User: The target is a type II toxin-antitoxin system RelE/ParE family toxin from Mucilaginibacter sp.

Target sequence: MAGRVILSAKAYADIDRIVEFNNNRNKSDIYSKKFIKSLYQQLKILENHKTVGIKIVEENIYVFIWDQYYIFYNLTGHDNVEISSIYHQKENVSR

Starting nanobody, numbered sequentially: DVQLQASGGGSVQAGGSLRLSCVASQNIDDFYKMGWYRQVPGSQRERVALIYEEITGAAGSVEGRFTISRDNAKNSIYLQMNNLKPEDSAVYYCRARSTGDYWGQGTQVTVSS

Predicted structure:
Amino acid sequence: MAGRVILSAKAYADIDRIVEFNNNRNKSDIYSKKFIKSLYQQLKILENHKTVGIKIVEENIYVFIWDQYYIFYNLTGHDNVEISSIYHQKENVSR
Amino acid sequence: DVQLQASGGGSVQAGGSLRLSCVASQNIDDFYKMGWYRQVPGSQRERVALIYEEITGAAGSVEGRFTISRDNAKNSIYLQMNNLKPEDSAVYYCRARSTGDYWGQGTQVTVSS
């Protein structure tokens, strides 16, 4: 059984932030639904190709870039992929 | 108006299993997010598991023990709860989001030692 993709508490909060921002700006959830479906496709890529991201050696973390988003993740036991955070490229990344 | 009906709670000994159900009064494709939350008296509601369309995940405290799923044909989501612990005792609420925010009435889960 292959390892799984696990979203951290922060990753869920980041998804909520992006979704709520888009819903409020657009007065609609159409873009948010598209974002979520596209994100799901990226998570399937990471599940099948765990080292496709760029490794930041000093922090032992990977960055996967898709569209205008960064997905930060690490590899944990049993070949699991843990998503630590998700940011839009224009967001201020403080870590 | 959207109604969410939660069921499946009950009393179980530690190590046991329960399956919670939440039935929506409309097509659940209308919601971009659904999920399960829990609350003990005197605390804030705590996120347990979420489903965004096809993306699922569970909180770290229940990771590997609880699984969320959905059945669009039955307008339902489920929470399969395995290897239950006394600290899982709470009222469990389902939630659905669109531009609106909808909560079910809750179902009690009690896990004894």
């Amino acid at each position: 059984m292959a390892g799984r993709v696990i979203l951290s508490a922060k990753a869920y909060a980041d998804i909520d932030r992006i979704v709520e921002f888009n819903n409020n700006r657009n007065k609609s959830d159409i873009y948010s639904k598209k974002f979520i479906k596209s994100l799901y496709q990226q998570l399937k890529i990471l599940e099948n190709h765990k080292t496709v991201g760029i490794k930041i050696v000093e922090e032992n973390i990977y960055v996967f870039i898709w569209d205008q988003y960064y997905i930060f993740y690490n590899l944990t036991g049993h070949d699991n992929v843990e998503i630590s955070s998700i940011y839009h490229q224009k967001e201020n990344v403080s870590r | 108006d959207v109604q969410l009906q939660a069921s499946g709670g009950g009393s179980v000994q530690a190590g046991g299993s329960l399956r919670l159900s939440c039935v929506a009064s409309q097509n659940i494709d209308d919601f971009y997010k659904m999920g399960w939350y829990r609350q003990v008296p005197g605390s804030q509601r705590e996120r347990v598991a979420l489903i965004y369309e096809e993306i699922t995940g569970a909180a770290g405290s229940v990771e590997g023990r609880f699984t969320i799923s959905r059945d669009n044909a039955k307008n339902s989501i489920y929470l399969q709860m395995n290897n239950l612990k006394p600290e899982d005792s709470a009222v469990y609420y389902c939630r659905a989001r669109s531009t609106g925010d909808y909560w079910g009435q809750g179902t009690q889960v009690t896990v004894s030692s």

Expert: All structures and binding outcomes here are computed, and none has been checked by experiment.

User: The first round is Y32F in the binder's CDR1. The starting design has no reliable pose, so Y32 has no contacts to report. What does this do to predicted affinity?

Expert: It leaves it about the same. F32 is modelled against target V19, D29, S32 and K33, without benefit. The starting design remains the template, the best so far on which each round builds.

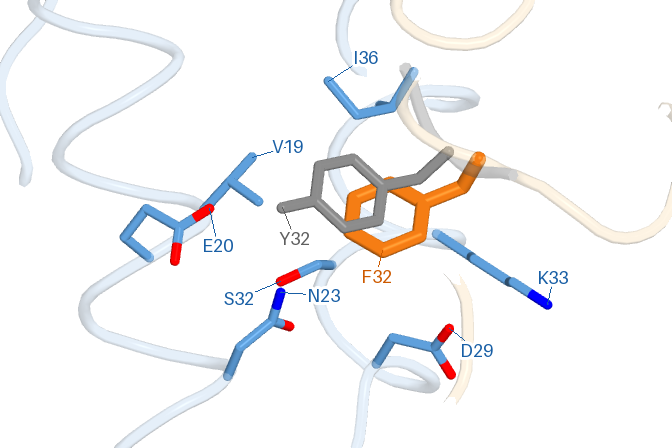
Y32F near target V19, D29, S32 and K33, with the old side chain gray, the new one orange and target residues blue. Each close-up shows one of several predicted models, with close polar atoms joined by dashes; some don't hold up in repeat predictions, and the text doesn't count them.

User: Should I55R, at an equally unplaced CDR2 position, be considered a gain-of-binding variant?

Expert: No, it is predicted to be neutral. Trading a hydrophobic side chain for a positive one still yields no dependable pose.

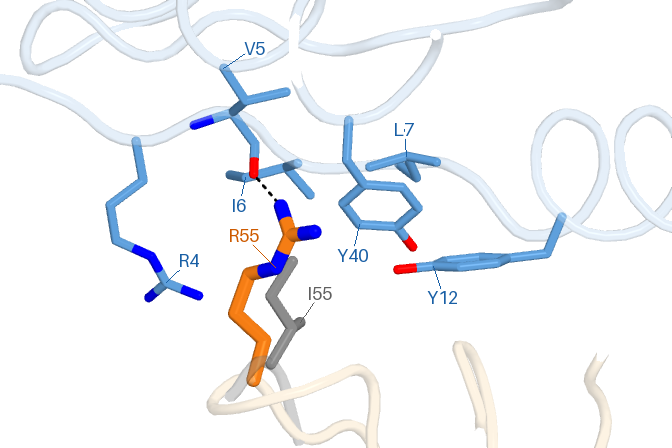
I55R near target L7, Y12 and Y40, with the old binder laid onto the new pose.

User: Binder K33, in CDR1, has no defined partner either. Is binding better after K33R, or not?

Expert: Not better; it is predicted to be essentially unchanged. R33 forms a salt bridge with target D16, a sensible charge pairing that seems insufficient alone.

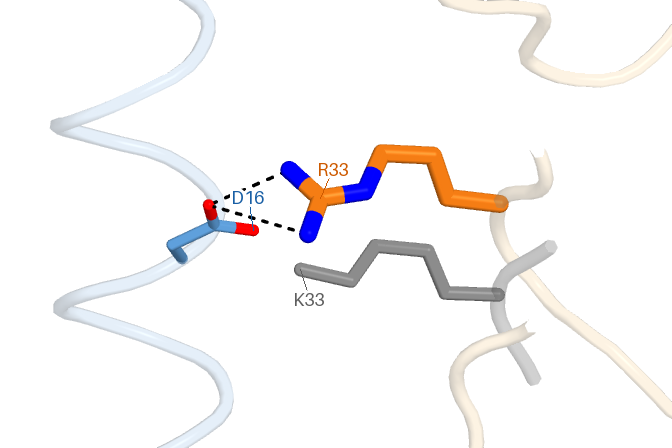
K33R beside target D16.

User: What about E54Y and I55V in CDR2, with R97Y and S98L in CDR3, all still without assigned contacts? What happens to affinity?

Expert: Predicted affinity drops. The added aromatic and hydrophobic groups produce no trustworthy pose, so contacts cannot explain the loss.

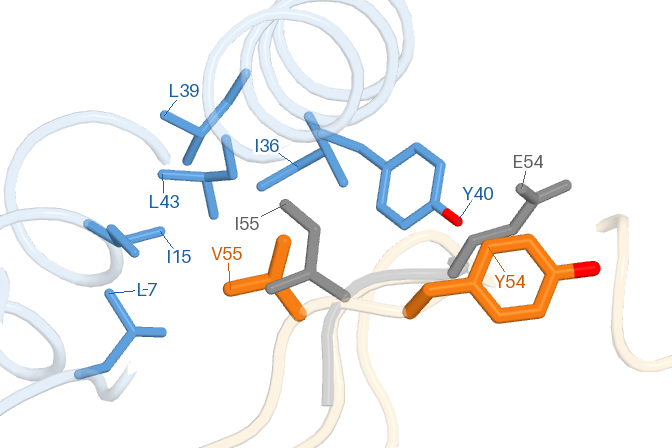
I55V and E54Y near target I36, L39, Y40 and L43.

User: Do E53Y and G57S, at two unplaced CDR2 positions, make a gain-of-binding variant?

Expert: Yes, the predicted gain is large, and this becomes the template. Y53 lies against target K37 and Y40, while S57 rests on target Y12 and hydrogen-bonds to it, including through the backbone. The pair plausibly anchors CDR2 on the helical surface, though this round cannot divide the credit.

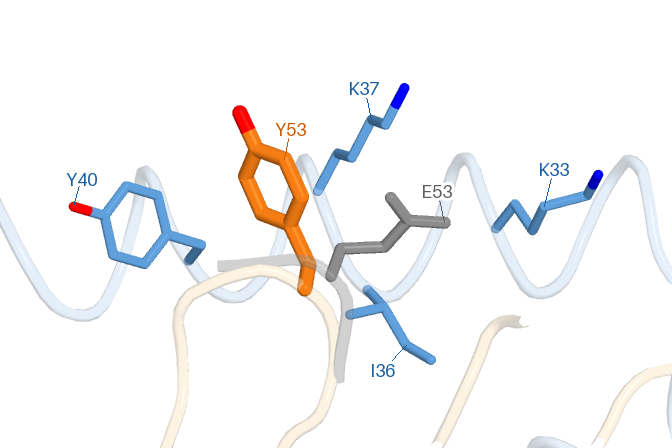
E53Y near target K33, I36, K37 and Y40.

User: Next come S57N and S98G. Binder S57 holds target Y12, and S98 only grazes target N23 and D29. Is binding better, or not?

Expert: It is predicted to be far worse, with no reliable pose. Asparagine may fit poorly beside Y12, or glycine may loosen CDR3.

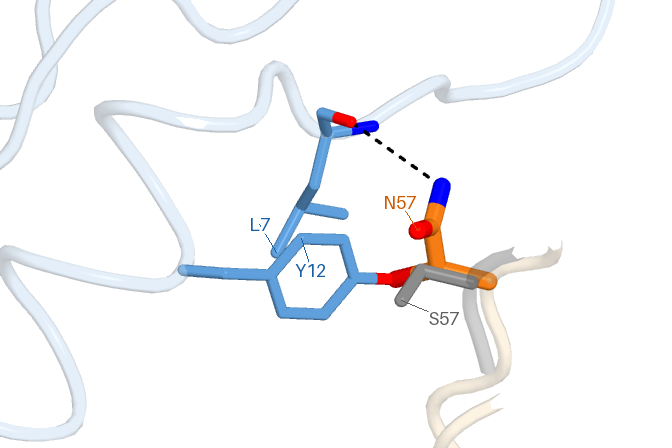
S57N near target L7 and Y12.

User: On this template, binder Y32 touches target V19 and I36 and hydrogen-bonds to E20. What does Y32F do to affinity now?

Expert: It sharply reduces predicted affinity. F32 keeps V19 and I36 but cannot bond to E20, and binder Y53 trades target Y40 for I36. Losing the hydroxyl without adding any surface probably accounts for it. A mutation that is neutral before a pose settles can be costly afterward.

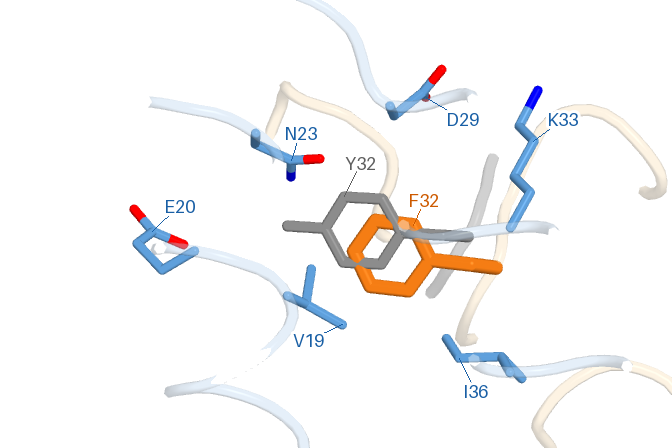
Y32F near target V19, E20 and I36.

User: Y32W replaces that same tyrosine, with its V19, I36 and E20 contacts. Does it count as a gain of binding?

Expert: Yes, it is predicted to gain binding, and it becomes the template. W32 also lacks the E20 bond, but spreads across target D16, V19, D29 and I36, so the larger ring seems to more than compensate. Binder Y53 moves from target Y40 toward K33 and I36, and S57 loses a hydrogen bond to target Y12.

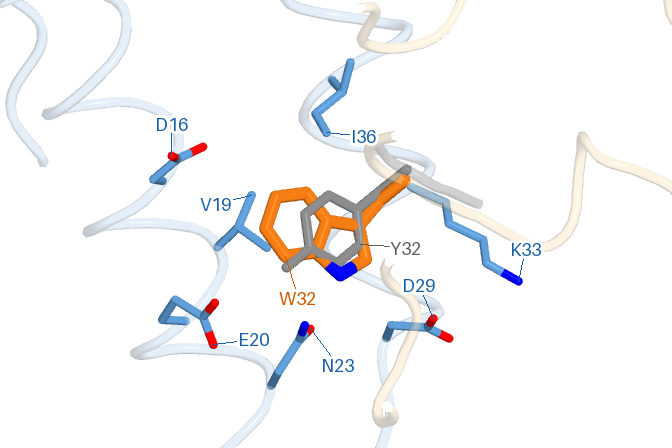
Y32W near target D16, V19, E20, D29 and I36.

User: Binder Y53 now lies on target K33, I36 and K37. Is binding better after the reversion Y53E, or not?

Expert: No, the prediction is much worse. E53 still reaches I36 and K37 but loses target K33, and binder T56 loses its backbone bond to target Y12. New contacts elsewhere do not make up for this. Despite the nearby lysines, the site appears to prefer a ring against their hydrocarbon stems to an opposite charge.

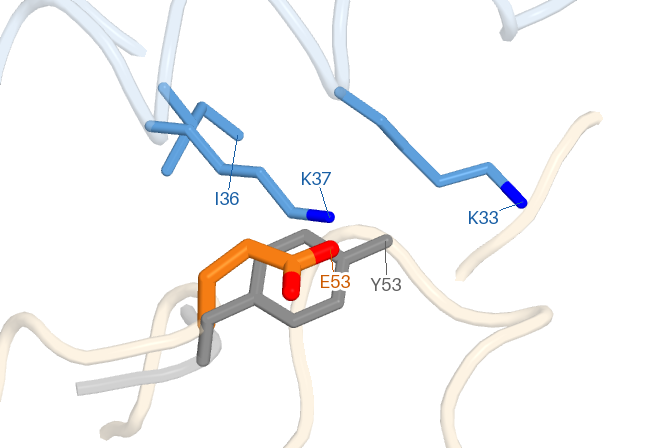
Y53E near target K33, I36 and K37.

User: Consider Y52P, E54P, S57T and S98D. Binder Y52 contacts target Y12, I15, D16 and I36, hydrogen-bonding to D16. E54 touches and bonds to Y40, S57 rests on Y12, and S98 grazes the target. How does affinity respond?

Expert: It falls steeply in the prediction, and the pose changes. P52 hardly reaches target Y12, P54 and T57 have no lasting contacts, and D98 merely brushes V19 and I36. The prolines remove useful side chains and may distort CDR2, but no mutation is isolated.

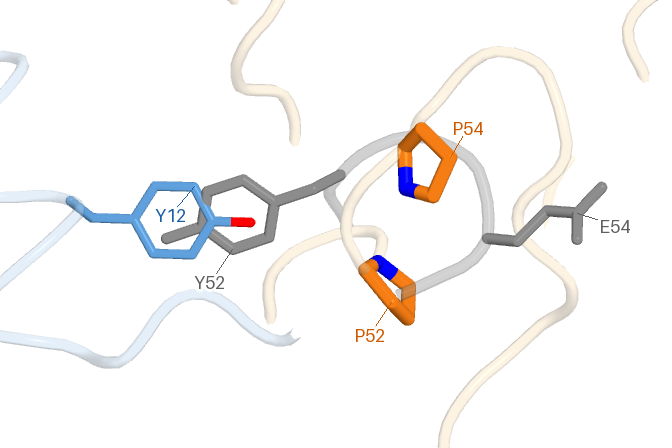
Y52P and E54P near target Y12, with the old binder laid onto the new pose.

User: Binder I55 sits against target L39, Y40 and L43. T99, in CDR3, touches target S28 and D29, with a backbone bond to the latter. Is I55M with T99Y a gain-of-binding variant?

Expert: No, predicted binding is about level, so the template stays. M55 retains only L43, while Y99 covers target N23, K27 and S28 and keeps the backbone bond. Binder W32 loses target D29 and I36, so gains and losses may cancel.

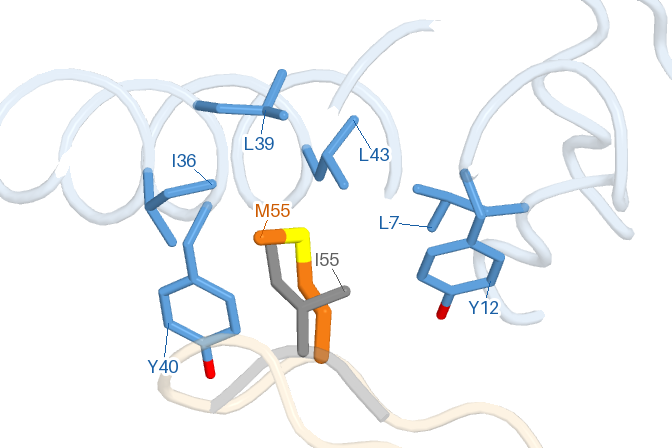
I55M near target L39, Y40 and L43.

User: Binder T56 makes a backbone hydrogen bond to target Y12. Does T56M make binding better, or not?

Expert: Not better; the prediction hardly moves. M56 only skims Y12, suggesting that this side chain matters little.

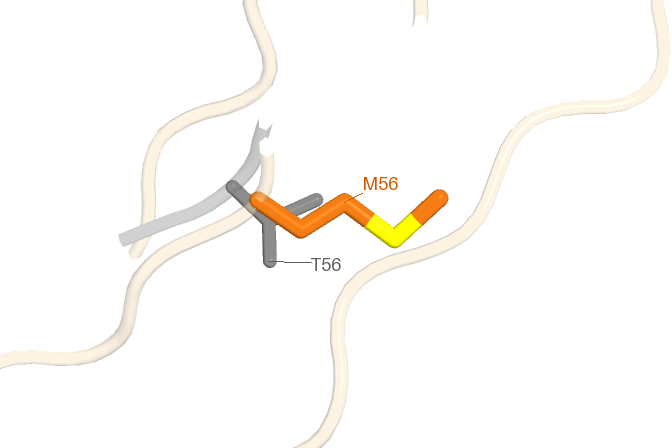
T56M, with no target residue close enough to be drawn.

User: Binder D29, in CDR1, grazes target K33, and T99 lies on target S28 and D29. What do D29Q and T99D do to affinity?

Expert: They greatly reduce predicted affinity, and no dependable pose remains. Placing an acid next to the target's D29 could cause repulsion, although removing the binder's acid near target K33 may also contribute.

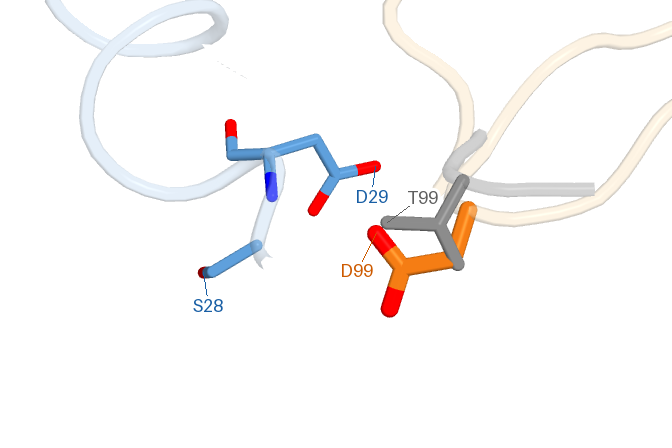
T99D near target S28 and D29, with the variant laid onto the earlier design's pose.

User: Now take Y52G, Y53E, S57T and S98G. The two tyrosines span target Y12, I15, D16, K33, I36 and K37, S57 touches Y12, and S98 makes only slight contact. Does this variant gain binding?

Expert: No, it has a large predicted loss and no credible pose. Y53E is already damaging alone, and removing the neighboring ring probably strips away more of CDR2's grip.

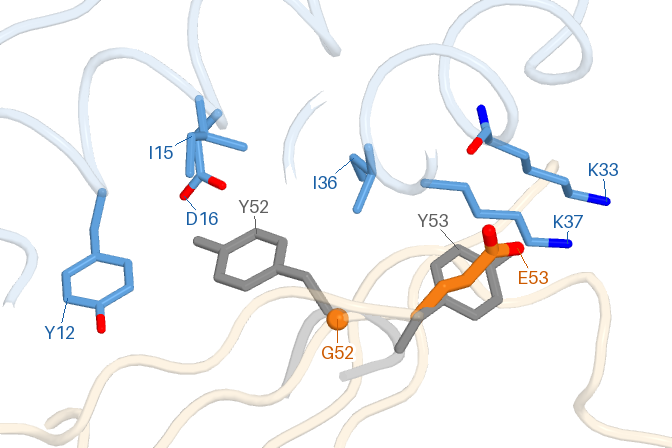
Y52G and Y53E near target Y12, D16, I36 and K37, with the variant laid onto the earlier design's pose.

User: Another round combines Y52R, I55L, T56M and A58Y. Binder Y52 bonds to target D16 and touches Y12, I15 and I36. I55 meets L39, Y40 and L43, T56 bonds to Y12, and A58 has no stable partner. Is binding better, or not?

Expert: Better, yes, according to the prediction, and this is the new template. R52 keeps target Y12 and I36 and forms a salt bridge with D16. L55 touches Y40, M56 holds the backbone bond to Y12, and Y58 makes no lasting contact. Arginine's long stem and positive tip plausibly suit this mixed hydrophobic and acidic patch, but the gain belongs to the whole set.

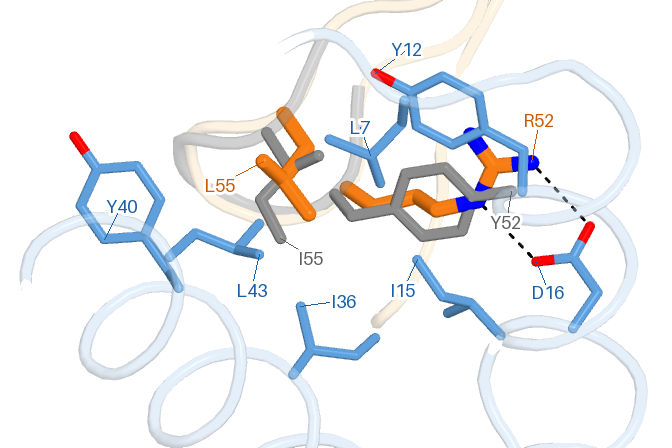
Y52R and I55L near target Y12, D16, I36 and Y40.

User: Binder S57 still rests on target Y12, and T99 on target S28 and D29. What is the effect of S57K and T99N on affinity?

Expert: Predicted affinity is far lower, and the pose becomes uncertain. Lysine may be too long beside Y12, or asparagine may pack less well at 99; the two cannot be separated.

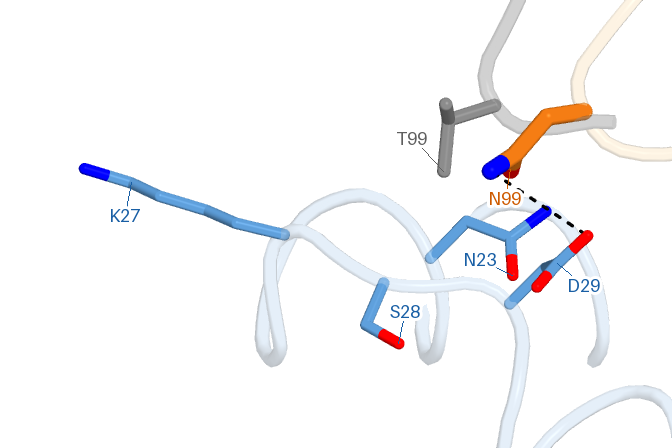
T99N near target N23, K27, S28 and D29.

User: Binder F31, in CDR1, only brushes target K33. Should F31W be considered a gain-of-binding variant?

Expert: No, it is predicted to lose binding heavily. W31 reaches target V19, D29, S32, K33 and I36, but the pose shifts and binder W32 loses D16, V19 and I36. The new tryptophan seems to displace its well-placed neighbor.

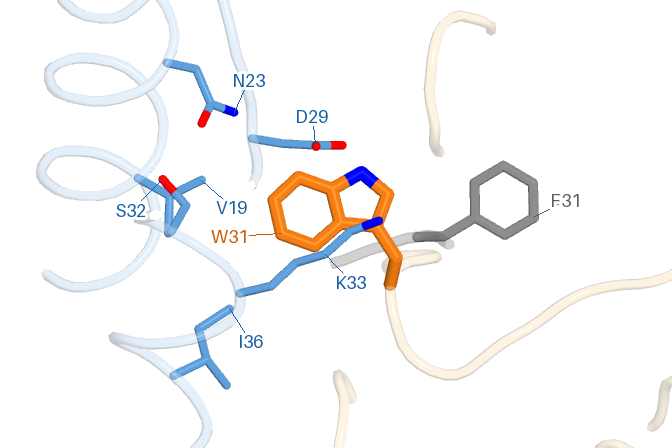
F31W near target V19, D29, S32, K33 and I36.

User: Binder R97, in CDR3, forms a salt bridge with target E20. Is binding better after R97K, or not?

Expert: Not better; computed binding is roughly unchanged, so the template keeps R97. K97 preserves the bridge, suggesting that either positive side chain serves.

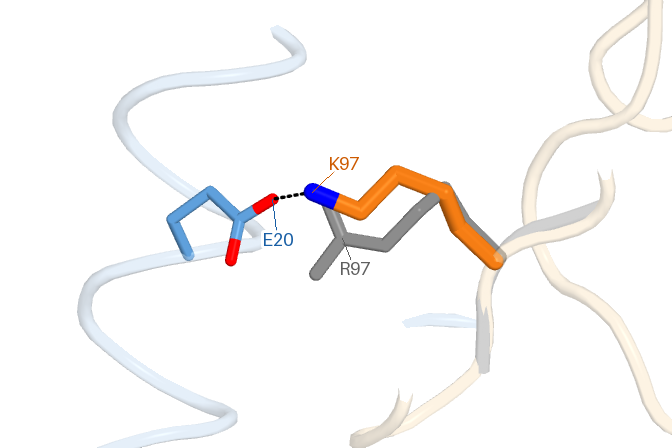
R97K beside target E20.

User: Binder Y53 currently touches target K37 and Y40, and S57 touches Y12. What do Y53W and S57F do to affinity?

Expert: They lower predicted affinity substantially. The pose shifts, with W53 on target D29, S32, K33 and I36, and F57 on L7 and Y12. Binder W32 loses target I36, R52 loses Y12, and E54 loses Y40. One or both larger side chains probably push the loop out of register.

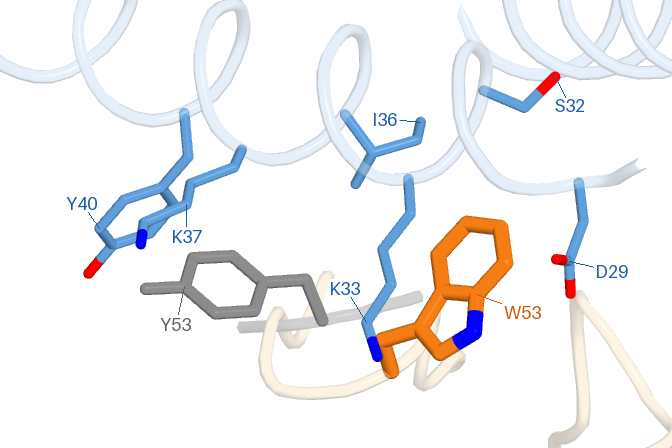
Y53W near target D29, S32, K33, I36, K37 and Y40.

User: Which design is best overall?

Expert: The template carrying Y32W, Y52R, E53Y, I55L, T56M, G57S and A58Y. It is predicted to bind far better than the starting design, with a confidently modelled interface.

Final sequence: DVQLQASGGGSVQAGGSLRLSCVASQNIDDFWKMGWYRQVPGSQRERVALIRYELMSYAGSVEGRFTISRDNAKNSIYLQMNNLKPEDSAVYYCRARSTGDYWGQGTQVTVSS

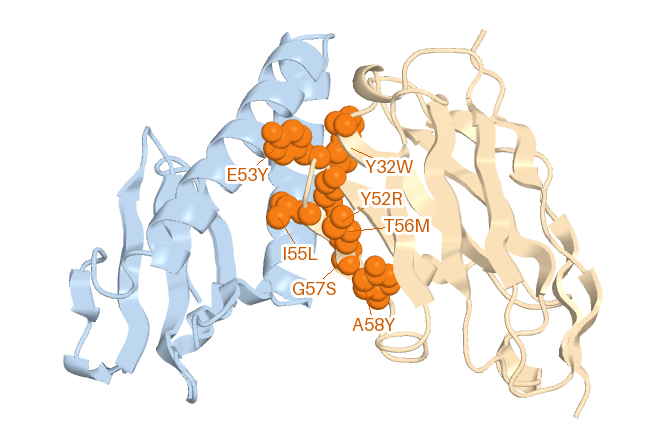
The final complex, with the target pale blue, the binder pale orange and the side chains that differ from the start as orange spheres.

User: What does this target want from a binder?

Expert: The predictions favor aromatic packing on its helices, with positive charges facing its acids. The clearest preferences are tryptophan at binder 32, over target D16, V19 and I36, and tyrosine at 53, against target K37 and Y40. Binder K33 and R52 pair with target D16, and arginine or lysine at 97 pairs with E20.

Binder E54 and L55 cover target Y40, while the backbone of 56 and a small serine at 57 hold Y12. Every replacement of that serine fares badly, though always alongside other mutations. Binder T99 rests on target S28 and D29.

The predictions argue against phenylalanine at binder 32, glutamate at 53 and tryptophan at 31. Less certainly, they disfavor proline or glycine at 52 and an acid at 99. Extra bulk appears to help only when it leaves the neighboring anchors in place.